Substitutions in a minibinder against a Providencia helix-turn-helix protein

Target, a DNA-binding helix-turn-helix protein from Providencia: MKSNIISGQVGAFLRKSRKEKNMTGKQLAKLIGISQQQISRYEMGITSITLEQLDHFLIVLDKRWIDVINYIEKNTESEKRTENKGSMNKYTSWGDYSTKNIINNC

Starting binder, 64 residues: PPSEEEQDDFQDWLVANGADELFGPLLEEPGSEDSLPPEAFAIYKRSRSPEEFRAAMARVLGLA

Computed backbone of the complex, before any changes:
């Protein structure tokens, strides 16, 4: 489990999206129904976000799930991911199936 | 009282530096940021570091 990498990327996306709309964290907190502290924690990747909560953010920020995925994919490509033990099966890329192929098309 | 923009910056600063944990559950409800001790924002404005803020807030919160 690579803790916080995904949460950090999602949080950064949310902060970017909020600022594009010229929204303060307090304003977003009101719309979401959580505290301003919680907004900051999500945006900094300190708190892991649930799928349901993320969907709520996206609706409020006028973003789509594909926008999140695209953001994560672009930033994850610049961050190296070390997976499995380096041992792999001959006919399957056991350690590469996580990001090996196309995951687009939401 | 601070403006909405100043409040926003304050909350981000608290979280970025882990200082929000000094207030514990006080900050979990919507709007709860308005219930912080009045000294908190003033100390934030004059503090030059998270350590200075923590030390000053510890005195306000009654910690040794």

The site is largely helical and polar. On the binder's first helix, Asp8 and Asp12 form salt bridges with target Arg18 and Arg15, respectively, while Val15 and Ala16 rest against target Met44. Binder Asp20, in the second helix, pairs with target Arg41, and the following loop runs past target Ser35, Gln36 and Gln37. All structures and binding outcomes here are computational estimates, and none has been measured.

Step 1. Binder glutamine 7 to phenylalanine, alanine 16 to valine, aspartate 20 to lysine and glutamate 28 to glutamine give a predicted loss against the starting design. No reliable complex emerges. Lys20 would face target Arg41, plausibly turning a salt bridge into repulsion, though its effect is not isolated.

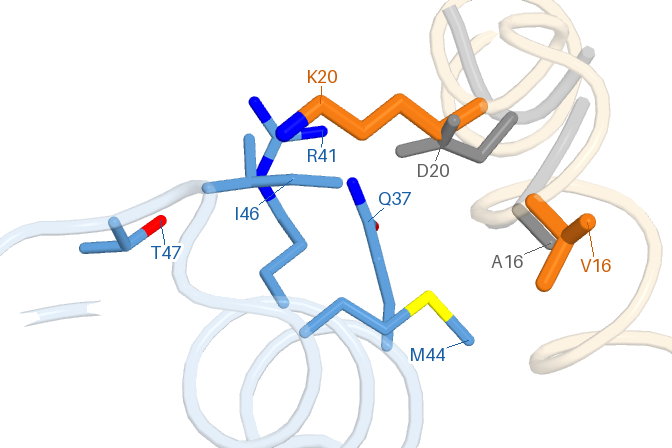
Aspartate 20 to lysine and alanine 16 to valine, overlaid on the earlier pose, with old side chains gray, new ones orange and target residues, including Arg41 and Met44, blue. Each close-up shows one of several predicted models, with close polar atoms joined by dashes; the text goes by what most predictions agree on, which may be fewer bonds.

Step 2. With aspartate 12 to leucine, glutamate 29 to lysine, glutamate 33 to leucine and aspartate 34 to leucine, the binder scores below the start. Its placement is uncertain. Leucine cannot reproduce the salt bridges from Asp12 to target Arg15 or Asp34 to target Lys26, which may contribute.

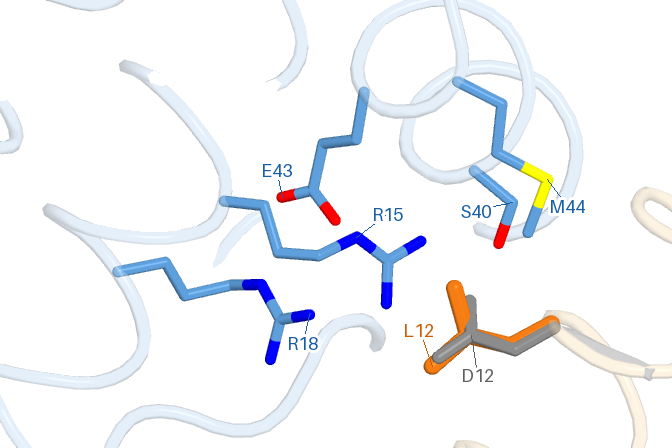
Aspartate 12 to leucine, overlaid on the earlier pose near target Arg15, Ser40 and Met44.

Step 3. Glutamate 4 to aspartate, alanine 16 to aspartate, glutamate 28 to glutamine and glutamate 33 to methionine bring a predicted loss. The binding geometry is unresolved. One possible cost is a charge at position 16, where alanine offers a nonpolar surface to target Met44.

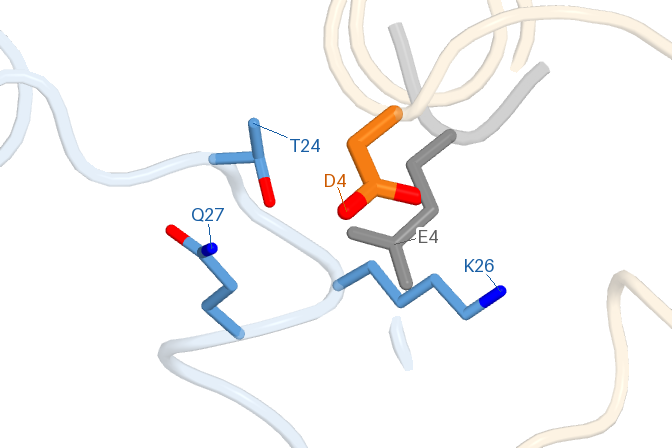
Glutamate 4 to aspartate, with target Thr24, Lys26 and Gln27.

Step 4. Glutamine 11 to methionine yields a predicted gain and becomes the running best. The first-helix glutamine lies against target Gln36, whereas methionine also reaches Gln37, which binder Val15 relinquishes. A flexible, nonpolar side chain may better cover the aliphatic parts of these target glutamines.

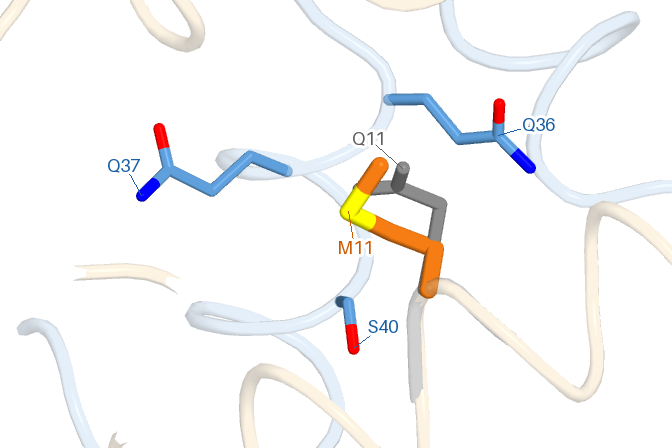
Glutamine 11 to methionine near target Gln36 and Gln37, with the old binder overlaid on the new pose.

Step 5. Glutamate 4 to asparagine scores about level with the running best and is not kept. The shorter side chain still touches target Thr24 but gives up hydrogen bonds to it and target Gln27. New contact between binder Glu33 and target Lys26 may compensate.

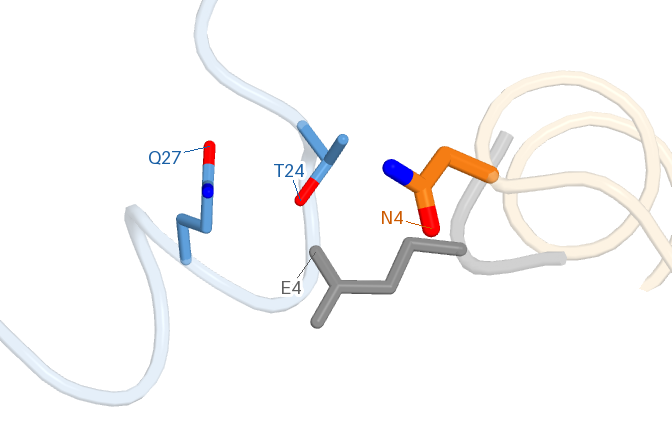
Glutamate 4 to asparagine, beside target Thr24 and Gln27.

Step 6. Aspartate 9 to isoleucine, aspartate 12 to phenylalanine, valine 15 to alanine and glutamate 33 to glycine produce a large predicted loss. The binder cannot be placed reliably. Likely costs include removing the Asp12 bonds to target Arg15 and Ser40, and shrinking Val15, which fits against target Ser40, Arg41 and Met44.

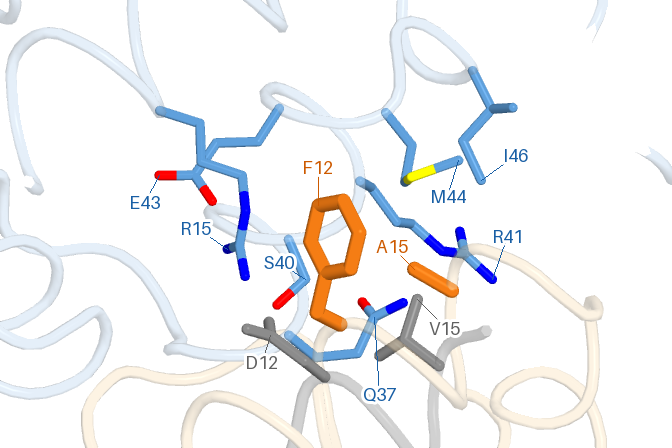
Aspartate 12 to phenylalanine and valine 15 to alanine, with target Arg15, Ser40, Arg41 and Met44.

Step 7. Glutamate 4 to asparagine with glutamate 33 to proline scores below the running best. Glu33 lies against target Gln36 and hydrogen-bonds to its backbone, while proline only grazes it. Since Asn4 alone changes little, the proline is the likelier cause.

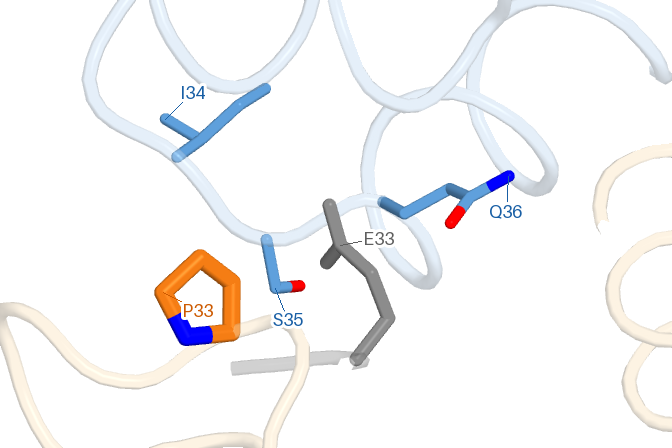
Glutamate 33 to proline near target Ser35 and Gln36, with the old binder overlaid on the new pose.

Step 8. Glutamate 28 to alanine and serine 32 to alanine give a predicted gain, and both join Met11 in the running best. Glu28 only skims the target, whereas Ala28 makes backbone hydrogen bonds with target Ser35 and Gln37. Ala32 has no persistent contact. Smaller side chains may let the loop settle closer, but their contributions cannot be separated.

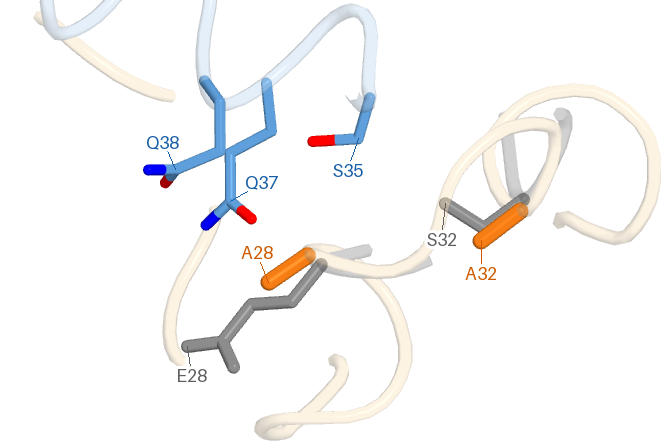
Glutamate 28 and serine 32 to alanine, with target Ser35, Gln37 and Gln38.

Step 9. Glutamate 33 to proline, alone, scores far below the running best. Proline meets target Lys26 in place of Gln36, the Ala28 backbone bonds disappear, and binder Asp12 sits near the like charge of target Glu43. In this background, the rigid ring may unseat the loop.

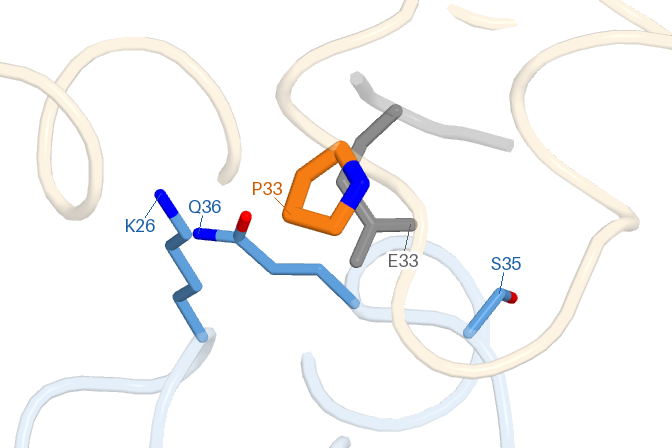
Glutamate 33 to proline, with target Lys26, Ser35 and Gln36.

Step 10. For glutamine 7 to threonine, the result is a predicted loss. Gln7, on the first helix, hydrogen-bonds to target Lys26. Threonine, apparently too short to do so, merely brushes target Gln36.

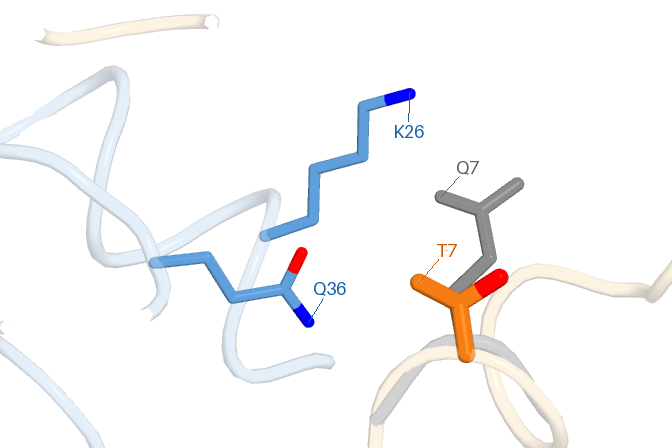
Glutamine 7 to threonine, with target Lys26 and Gln36.

Step 11. Combining glutamine 7 to threonine with glutamate 33 to proline gives a large predicted loss. No dependable arrangement is found. The pair removes side chains that hydrogen-bond to target Lys26 and Gln36, which may loosen helix and loop together.

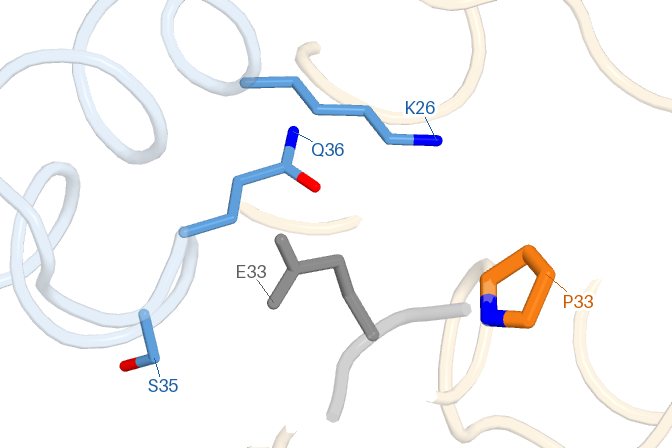
Glutamate 33 to proline, overlaid on the earlier pose near target Lys26 and Gln36.

Step 12. Glutamate 4 to leucine, alanine 28 to arginine, glutamate 29 to proline and proline 30 to lysine score far below the running best. The binder shifts position. It loses hydrogen bonds from position 4 to target Thr24 and Gln27, the Ala28 backbone bonds, and Pro30 packing against target Gly33 and Ile34. The rebuilt loop probably fits less well, but no single substitution can be blamed.

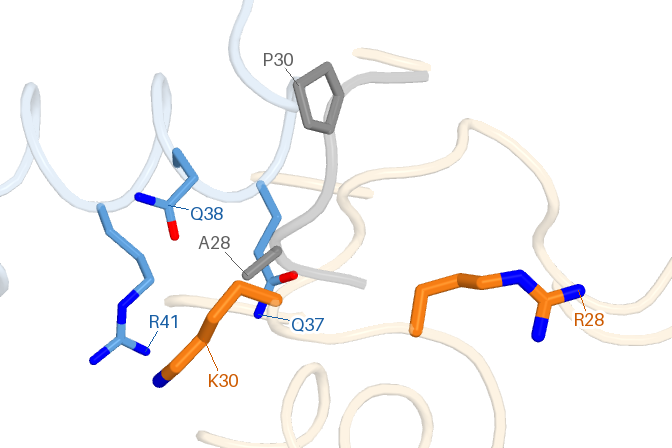
Proline 30 to lysine and alanine 28 to arginine near target Gln37, Gln38 and Arg41, with the old binder overlaid on the new pose.

Step 13. Glutamate 4 to asparagine, glutamine 7 to threonine, glutamate 33 to proline and phenylalanine 53 to tyrosine score above the running best, and all are carried forward. Asn4 touches target Thr24 and hydrogen-bonds to target Lys26, perhaps replacing the bond from Gln7. Pro33 now rests against target Gln36. However, the Ala28 backbone bonds and the Pro30 contact with target Gly33 are lost, and position 53, in the fourth helix, has no steady target contact before or after. The contacts do not fully explain the reversal from step 11, which could involve Asn4, Tyr53 or both.

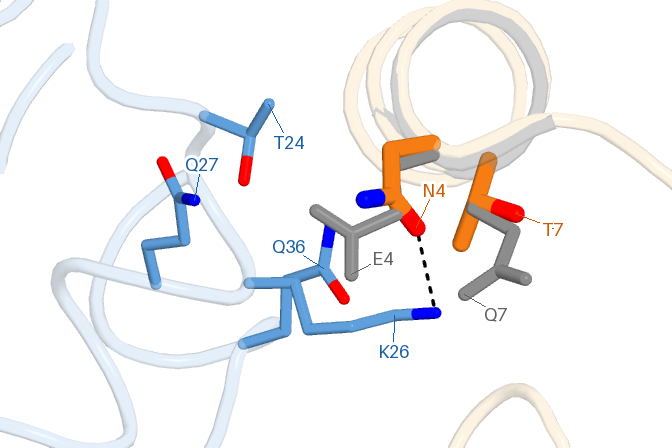
Glutamate 4 to asparagine and glutamine 7 to threonine, with target Thr24, Lys26, Gln27 and Gln36.

Step 14. Methionine 11 to glutamine with proline 33 to histidine incurs a large predicted loss. The modelled complex is unreliable. Both outgoing residues lie against target Gln36, and Met11 also covers target Gln37. The result agrees with step 4, although histidine may share responsibility.

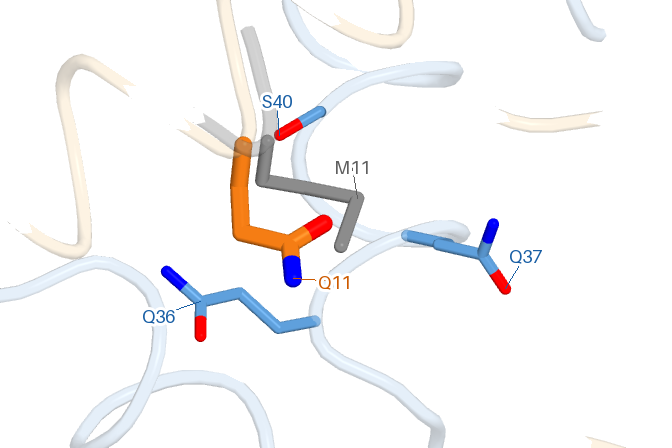
Methionine 11 to glutamine, with target Gln36, Gln37 and Ser40.

Step 15. Asparagine 4 to aspartate, leucine 27 to phenylalanine, alanine 28 to leucine and aspartate 34 to glutamate score far below the running best. The salt bridge to target Lys26 passes from binder position 34 to Asp4. Phe27 retains contact with target Gln37, but Met11 loses it, and Leu28 makes only glancing contacts. Added bulk and a released loop anchor may outweigh the new charge pair.

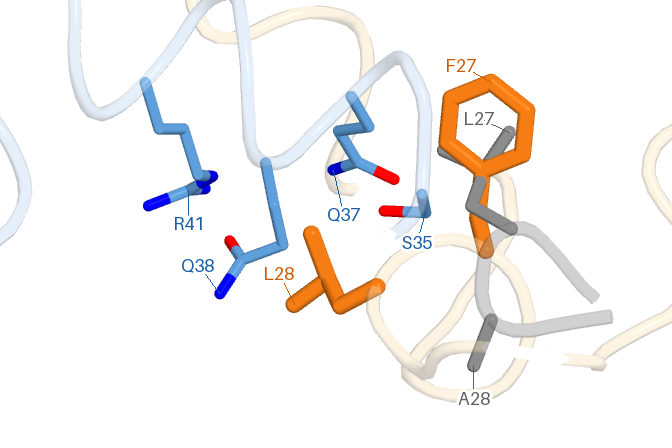
Leucine 27 to phenylalanine and alanine 28 to leucine, with target Ser35, Gln37, Gln38 and Arg41.

Step 16. Aspartate 12 to histidine and valine 15 to isoleucine lead to a large predicted loss. The binder's position is uncertain. Histidine lacks the negative charge that pairs with target Arg15, and isoleucine may crowd target Ser40, Arg41 and Met44.

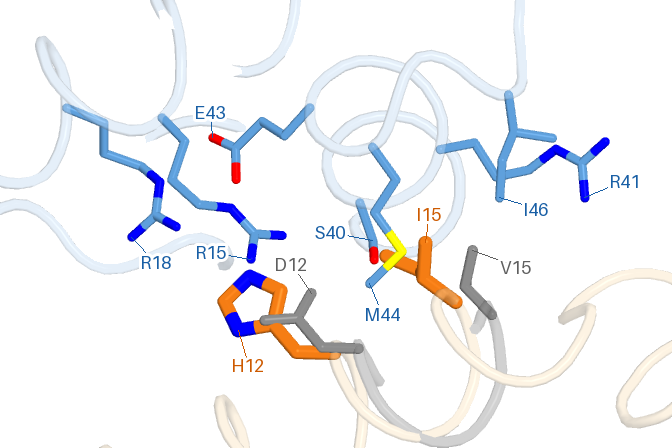
Valine 15 to isoleucine and aspartate 12 to histidine, overlaid on the earlier pose near target Arg15, Ser40, Arg41 and Met44.

The best design overall comes from step 13 and carries Asn4, Thr7, Met11, Ala28, Ala32, Pro33 and Tyr53. It scores far above the start, with a confidently predicted interface.

Final binder: PPSNEETDDFMDWLVANGADELFGPLLAEPGAPDSLPPEAFAIYKRSRSPEEYRAAMARVLGLA

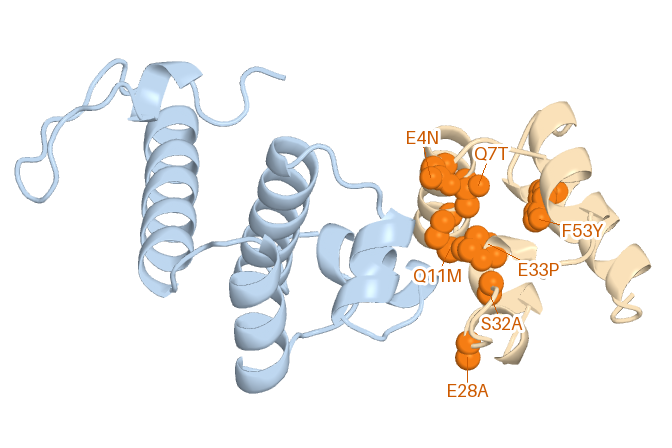
The final complex, with the target pale blue, the binder pale orange and side chains that differ from the start as orange spheres.

The predictions favor a binder that meets the target's basic residues with aspartates: Asp8, Asp12, Asp20 and Asp34 pair with target Arg18, Arg15, Arg41 and Lys26, respectively. Between these they favor nonpolar side chains of modest size, with Met11, Leu27 and Pro33 around target Gln36 and Gln37, and Val15 and Ala16 against target Met44. Met11 has the clearest individual support. Small residues at binder positions 28 and 32 and a first-helix hydrogen-bond partner for target Lys26 also appear useful.

The predictions disfavor replacing the aspartates at 12, 20 and 34, resizing Val15 or Ala16, and enlarging loop residues 27 and 28, although that evidence comes from combined substitutions. Thr7 and Pro33 depend on context: they are disfavored alone or as a pair, and accompany a predicted gain only alongside both Asn4 and Tyr53.